# A nanobody against a proline iminopeptidase-family hydrolase

A protein surface where a strand runs beside helices poses a mixed chemical problem. Backbone groups and charged side chains need partners if they give up their water, while the nonpolar groups between them call for a close fit. Such a site, on a proline iminopeptidase-family hydrolase from Sphingobium yanoikuyae, was the target here. All structures and outcomes below were computed, and none was measured.

Target sequence: MPAHAERPVIFYDQLGCGRADAPDEDDIYTIQRSIEEIDAVRATLGLDRVIMLGHSWGALLAVEYVCQERGRGVDRLILSGAMASVPQVMAGFDRLFATMPNGWGDQIHRLEKAGKTGTPEYAALVQAFYDKHVLRVPPTPEALATLASLSMSPAYRVLNGPNEFTITGRIRDWDRRKDLRAITQKTLITTGEFDEITLDCHETLRDGIAGATHLAVMTGCSHLTMNEQPEQYNHLLRDFMNI

Starting nanobody: QVQLVESGGGLVQAGDSLRLSCAASGRTVILDYMAWFRQAPGKEREFVAAIRLSDDTTYYADSVRGRFTISKDNAKNTVNLRMNSLKSEDTAIYYCAAAGSIAISKVRRAEHYLYWGQGTQVTVSS

Computed backbone of the complex, before any changes:
Amino acid sequence: MPAHAERPVIFYDQLGCGRADAPDEDDIYTIQRSIEEIDAVRATLGLDRVIMLGHSWGALLAVEYVCQERGRGVDRLILSGAMASVPQVMAGFDRLFATMPNGWGDQIHRLEKAGKTGTPEYAALVQAFYDKHVLRVPPTPEALATLASLSMSPAYRVLNGPNEFTITGRIRDWDRRKDLRAITQKTLITTGEFDEITLDCHETLRDGIAGATHLAVMTGCSHLTMNEQPEQYNHLLRDFMNI
Amino acid sequence: QVQLVESGGGLVQAGDSLRLSCAASGRTVILDYMAWFRQAPGKEREFVAAIRLSDDTTYYADSVRGRFTISKDNAKNTVNLRMNSLKSEDTAIYYCAAAGSIAISKVRRAEHYLYWGQGTQVTVSS
Repeated sequence: MPAHAERPVIFYDQLGCGRADAPDEDDIYTIQRSIEEIDAVRATLGLDRVIMLGHSWGALLAVEYVCQERGRGVDRLILSGAMASVPQVMAGFDRLFATMPNGWGDQIHRLEKAGKTGTPEYAALVQAFYDKHVLRVPPTPEALATLASLSMSPAYRVLNGPNEFTITGRIRDWDRRKDLRAITQKTLITTGEFDEITLDCHETLRDGIAGATHLAVMTGCSHLTMNEQPEQYNHLLRDFMNI
Repeated sequence: QVQLVESGGGLVQAGDSLRLSCAASGRTVILDYMAWFRQAPGKEREFVAAIRLSDDTTYYADSVRGRFTISKDNAKNTVNLRMNSLKSEDTAIYYCAAAGSIAISKVRRAEHYLYWGQGTQVTVSS
């Protein structure tokens, strides 16, 4: 995700994702190993002072990283589609399920209870939720490649679970709501109006972080705001970085 | 892209009234707070008034309470500051500011507003 030409933007593939190594051993995909990867990348590339952007799982990592007192040299945070508590995120899913049309909630519950999550009917229900709360525009080829890479990722399956709203993996109990005062960085918190990670999760961050916070809700967007309105997303980042 | 444009400043006599307006455009981010701050020569920027757009809750600095009124006009997408009983101490550049969501205890703090106008001069002669 490019910001602008005068400031380097660094992306890396985490273990088990994208072009990185993807070992078959599930026990190596942990939050703590991901935190140590951030330090390893910073040390290898000499990144003494950074602005750290984390989106979704990456926001979980950014919060955890600073809460472990590793935020020396992190000048600002950008927490995009973000949370302080996975249990809080999951409670938000329940509210969103209730808003889905055409009896969606009853239908998906019946299929899950019957063990029919591998069926075309289940896939269609998942897609209807994604169309509203995950990606609200036709995907570009780049977005499709990213989503395909994520679905094949052992890290995603072990850490998160089978889909965006079924969080059965290792992050399911992660909760840093009591520790947000440790975050002293100036912080942008951004989300889409229809984000699957509901607004209350972002308000918890806004209220708990000790540093100056800016909670920005992008009109018409959902979870993948950078794909839905890329120019407006980048403009918001630049606005934040200039204050 | 959110843009804020102030208008209505000028030169008035002490005791007069003046109305400032701030037009917000480019609503790519949902705005919930709009505020006025002011800066007199040689002084730091100070809070004047704010309004929460979702429920019309208003906030005032003690120095202007009872004299200034902040309000919104949904039809014009503007926020207005009606300034009555103006004093020479009110002379300043008045800045419109806007933010998405702010914790209530932080509404008076300039560092929590992401968007700013260029300012409009108000001069109150005695």

Numbering is sequential along each chain and follows no antibody scheme.

In the starting model, the nanobody's CDR1 hydrogen-bonded to the backbone of the target's Val217 and Thr219. CDR3 lay along target residues Ala212 to Leu215 and reached the helices bearing Arg206 and Asp239. Each variant was made from the best design so far, called the working design, and compared with it.

## 1. H112N

H112N left predicted binding essentially unchanged. Like histidine, asparagine at this CDR3 position rested against the target's Ala212 and hydrogen-bonded to the backbone of Thr213. Its own backbone added a bond to the target's His214, and the binder's Lys106 gained one to the backbone of Gly211. These additions brought no net benefit, possibly because exposed polar groups are served as well by water. The starting design was retained.

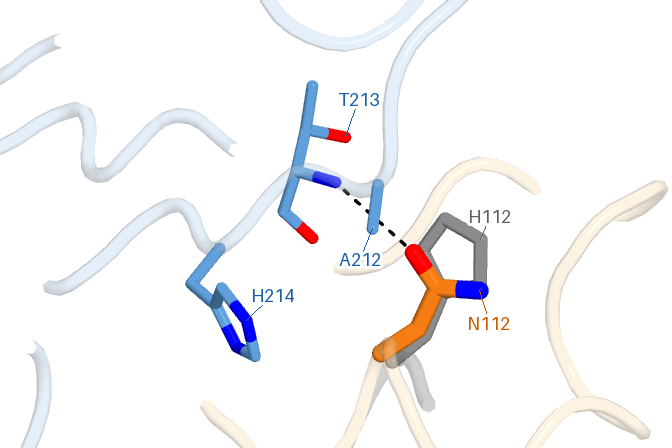
H112N beside the target's Ala212, Thr213 and His214, with the old side chain in gray, the new one in orange and target residues in blue. Only one of the repeated predictions is pictured each time, with dashes for its possible hydrogen bonds; a bond that most other predictions lack is treated as absent in the text.

## 2. V29E + G100A + Y115L

V29E + G100A + Y115L was predicted to weaken binding greatly, and the nanobody adopted a different pose. In CDR1, Val29 had lain against the target's Ala216, whereas glutamate only grazed Asp239. In CDR3, Ala100 met the target's His214 where glycine had brushed Leu215, and Leu115 touched Ile243 where tyrosine had covered Asp239. A carboxylate in a nonpolar position was a plausible cause, although no replacement was tested alone. All were discarded.

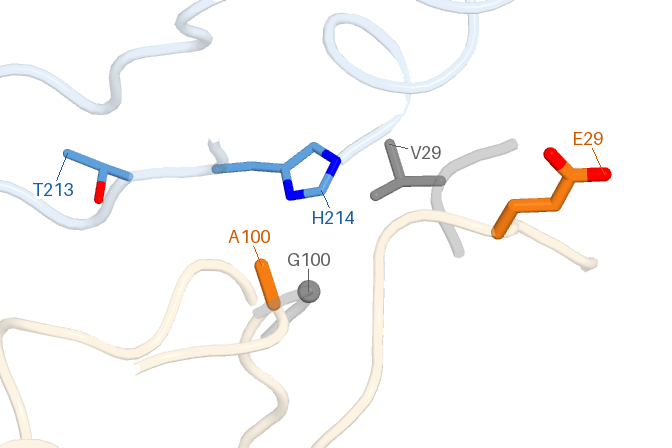
V29E and G100A with the target's Thr213 and His214, the old binder laid onto the new pose.

## 3. V29H + Y113E + L114D

V29H + Y113E + L114D came out far behind in the prediction, with no reliable pose from which to read new contacts. The binder's Leu114 had nestled against the target's Asp239, Phe240 and Ile243, so aspartate there would have put a negative charge beside another acid and a hydrophobic patch. The variant also replaced Val29, the partner of the target's Ala216, and Tyr113, which skimmed His214. Any of these could have contributed, and none was kept.

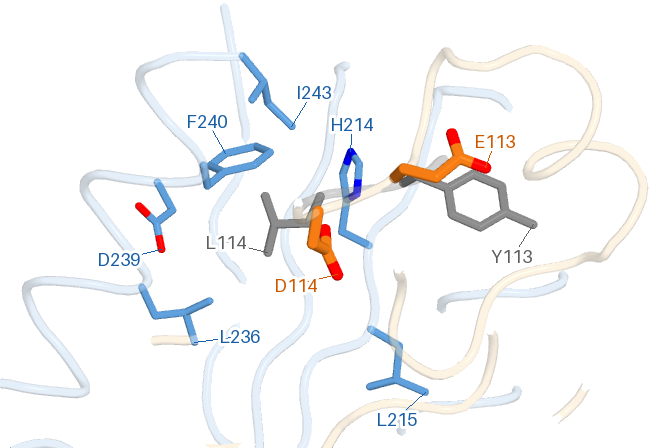
L114D and Y113E near the target's His214, Asp239, Phe240 and Ile243, the variant laid onto the earlier design's pose.

## 4. T28S + V29I + S101G

T28S + V29I + S101G was predicted to strengthen binding. Ser28 preserved threonine's backbone bond to the target's Thr219 and its contact with Gln232. Ile29, a carbon larger than valine, extended beyond the target's Ala216 to Met218 and Leu236, bridging strand and helix. Gly101 surrendered serine's hydrogen bonds to the target's Arg206 and Leu215 and hardly touched either. Fuller nonpolar packing at position 29 was the likeliest explanation, though it was not isolated. This variant became the working design.

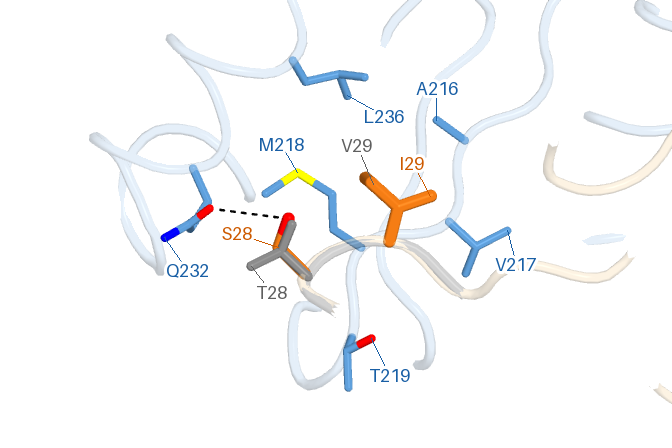
V29I and T28S among the target's Ala216, Met218, Thr219, Gln232 and Leu236.

## 5. S28R + G101F + L114Y

For S28R + G101F + L114Y, the predicted effect was strongly negative, and no dependable complex emerged. Each replacement enlarged a binder residue: Ser28 beside the target's Thr219 and Gln232, Gly101 near Arg206 and Leu215, and Leu114 against Phe240 and Ile243. Crowding may have prevented the loops from seating, but it could not be traced to one position. The working design stood.

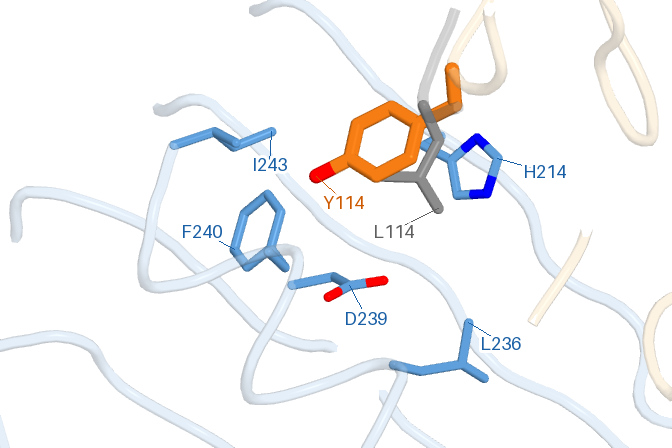
L114Y with the target's His214, Leu236, Asp239, Phe240 and Ile243.

## 6. S28H + E111M + Y115N

S28H + E111M + Y115N was computed to be highly unfavorable. His28 kept serine's contacts with the target's Thr219 and Gln232, and Met111 kept glutamate's with Ala212 and His214. The visible losses lay along the target's helix: Asn115 scarcely reached Asp239, on which the tyrosine had rested, and the binder's Ile29 lost touch with Leu236. Poorer coverage of this helix may explain the result, although the other replacements could have shared in it. The variant was set aside.

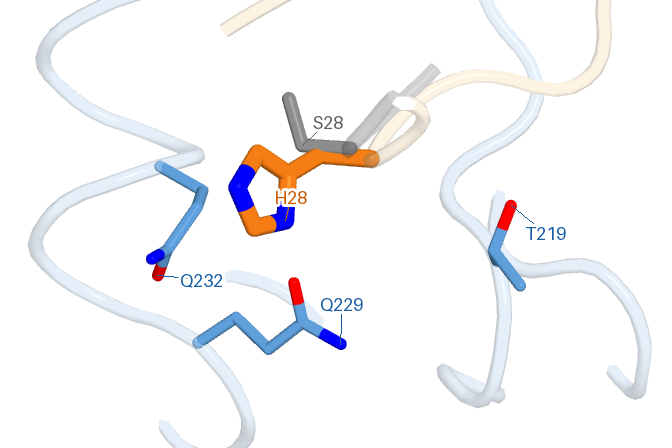
S28H next to the target's Thr219, Gln229 and Gln232.

## 7. A103P

With A103P, the prediction stayed about level. Alanine at this CDR3 position had only brushed the target's Arg206 and Asp207, while proline settled against Arg206. The binder's Gln1 also gained a hydrogen bond to the target's His235. Proline restricts a loop's backbone and was evidently tolerated here, but it offered no clear advantage and was not adopted at this step.

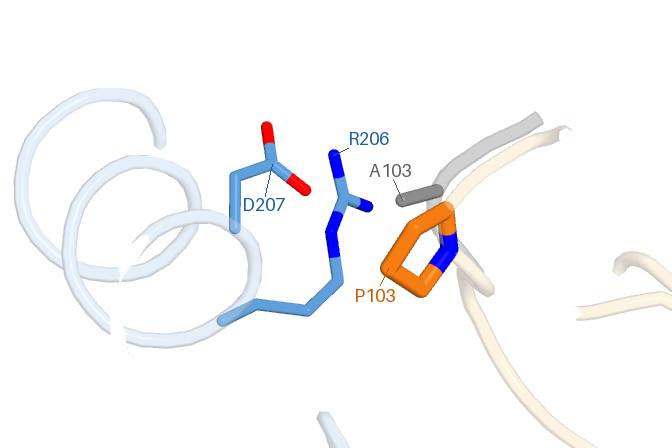
A103P beside the target's Arg206 and Asp207.

## 8. I30V

I30V came out behind in the prediction. Valine in this CDR1 position retained the backbone bond to the target's Val217 and still touched both Val217 and Glu193, and the binder's Gln1 gained a bond to His235. The contacts therefore did not explain the loss. The shorter side chain may simply have buried less surface against the same partners. Ile30 stayed.

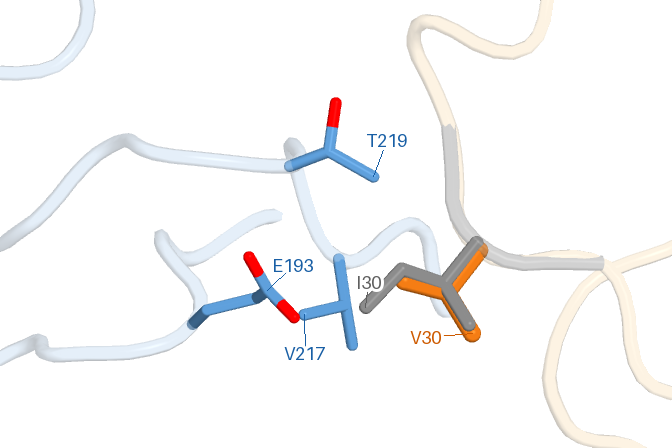
I30V against the target's Glu193, Val217 and Thr219.

## 9. Y113K

Y113K was predicted to weaken binding severely, and the complex could no longer be modelled with confidence. The binder's Tyr113 had made only glancing contact with the target's His214, so little direct interaction was lost. Its ring may instead have supported the fold of CDR3, an inference that also fitted variant 3, where glutamate occupied this position. The tyrosine was kept.

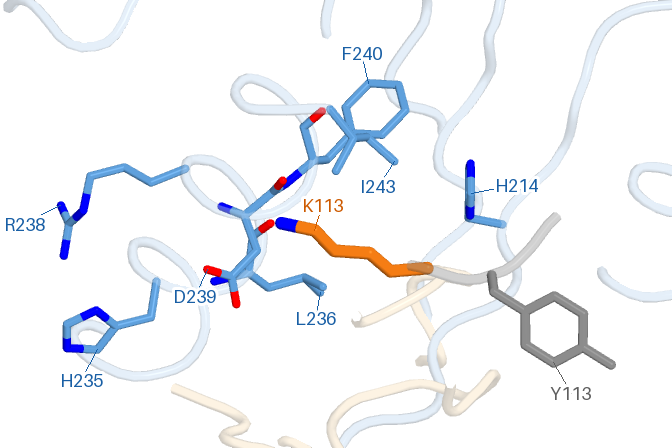
Y113K with the target's His214, Leu236, Asp239 and Phe240, the variant laid onto the earlier design's pose.

## 10. R27N + I30R + G101T

The predicted effect of R27N + I30R + G101T was negative. Asn27 lost the bond that the arginine's backbone had made to the target's Thr219. Arg30 turned isoleucine's packing on the target's Glu193 into a salt bridge while still holding Val217, which the binder's Ile29 now touched too. Thr101 restored the bonds to the target's Arg206 and Leu215 once made by serine. The new polar interactions may not have repaid their desolvation cost and the loss at position 27. Nothing was carried forward.

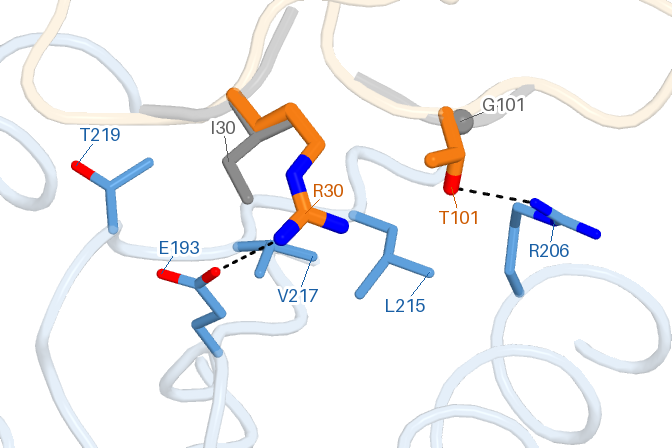
I30R and G101T with the target's Glu193, Arg206, Leu215 and Val217.

## 11. Y115W

Y115W was computed to be favorable. Tyrosine at the end of CDR3 had lain against the target's Asp239. Tryptophan kept that contact, spread onto Leu236 and formed a hydrogen bond to Asp239. An indole offers a broad nonpolar face and an NH donor, which probably suited a helix displaying a leucine and a carboxylate one turn apart. The poor showing of variants with the smaller leucine or asparagine here was consistent with this reading. Trp115 entered the working design.

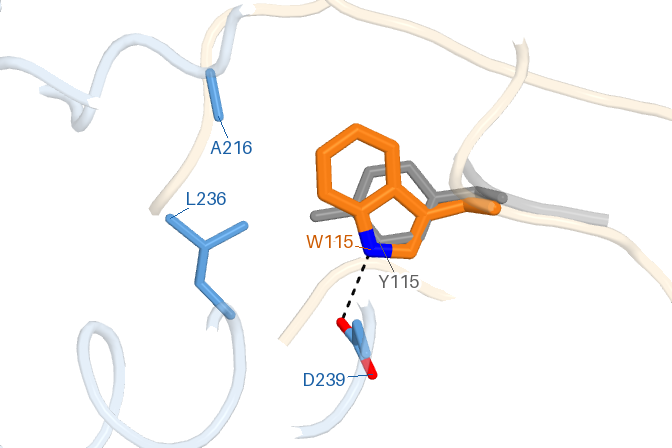
Y115W against the target's Ala216, Leu236 and Asp239.

## 12. D56G + A103P + H112Y

D56G + A103P + H112Y came out ahead in the prediction. Tyr112 exchanged histidine's hydrogen bond to the backbone of the target's Thr213 for packing on that residue, and stayed against Ala212. Pro103 again leaned on the target's Arg206. Position 56, in CDR2, had no persistent target contact as either aspartate or glycine. Since proline alone had been neutral, the gain may have come from the larger ring, an indirect effect of Gly56, or the combination. All three replacements were carried forward.

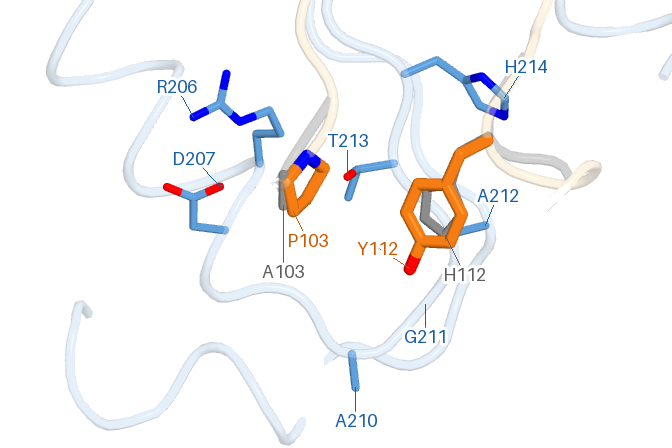
H112Y and A103P with the target's Arg206, Asp207, Ala212 and Thr213.

## 13. I102F

I102F was computed to be unfavorable. Isoleucine at this CDR3 position had just skimmed the target's Arg206, and phenylalanine made only faint contact with Arg206 and Thr213. The binder's Gly101 gained a backbone bond to the target's Leu215, but Leu114 lost its packing on His214. The ring seemed to have disturbed the loop without finding a surface of its own. Ile102 remained.

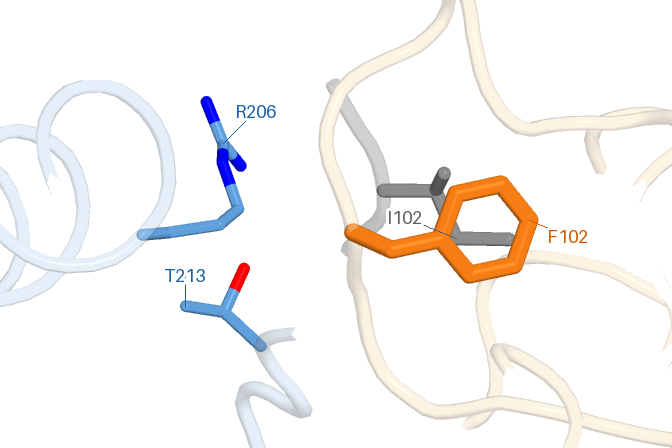
I102F near the target's Arg206 and Thr213.

## 14. I30V + G101F + P103V

I30V + G101F + P103V fell far behind in the prediction. Val30 held the target's Val217 but lost Glu193. Phe101, unlike glycine, lay against the target's Leu215 and Val217 and bonded to the Leu215 backbone. Val103 added the target's Asp207 to proline's contact with Arg206, and the backbone of the binder's Ser28 gained a bond to Thr219. I30V had already been unfavorable alone, and the larger loss, which these contacts did not explain, may have reflected strain in CDR3. The variant was dropped.

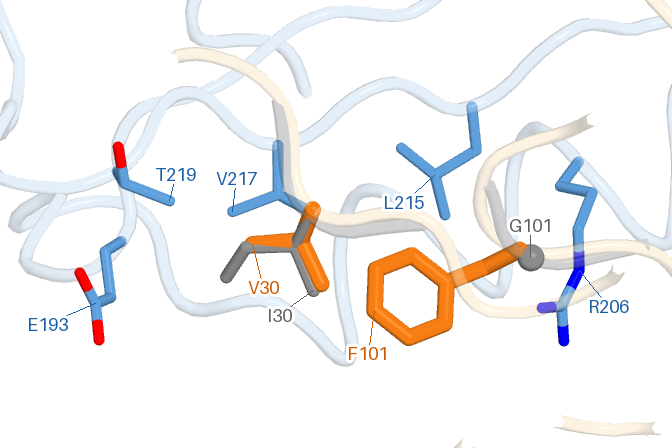
I30V and G101F with the target's Glu193, Arg206, Leu215 and Val217.

## What the target favored

Variant 12 was the best design overall, carrying T28S + V29I + D56G + S101G + A103P + H112Y + Y115W. Its interface was modelled with confidence, and it came out far ahead of the starting nanobody in the prediction.

Final nanobody: QVQLVESGGGLVQAGDSLRLSCAASGRSIILDYMAWFRQAPGKEREFVAAIRLSDGTTYYADSVRGRFTISKDNAKNTVNLRMNSLKSEDTAIYYCAAAGGIPISKVRRAEYYLWWGQGTQVTVSS

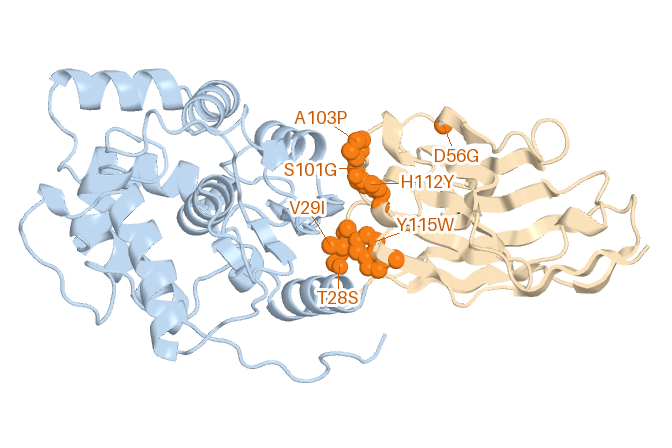
The final complex, with the target in pale blue, the binder in pale orange and side chains that differ from the start as orange spheres.

The predictions favored a framework of backbone hydrogen bonds reinforced by well-fitted nonpolar side chains. Binder residues 27, 28, 30 and 111 anchored the loops through their backbones to the target's Thr219, Val217 and His214. Isoleucine suited position 29, spanning the target's Ala216, Met218 and Leu236, and position 30, against Glu193 and Val217. On the target's helix, the clearest preference was for a large aromatic donor at binder position 115, covering Leu236 and bonding to Asp239, with Leu114 alongside on Phe240 and Ile243. Small residues at 28 and 101, proline at 103 and tyrosine at 112 belonged to favorable combinations, without individual proof of benefit.

The predictions argued against shortening the binder's Ile30, putting an aromatic ring at 102, or replacing Tyr113 with a charged residue despite its slight contact. With less certainty, since they appeared only in combinations, they also disfavored acids at 29 or 114, bulk at 28 or 101, and smaller side chains at 115. Extra hydrogen bonds or a salt bridge were no assurance of stronger predicted binding.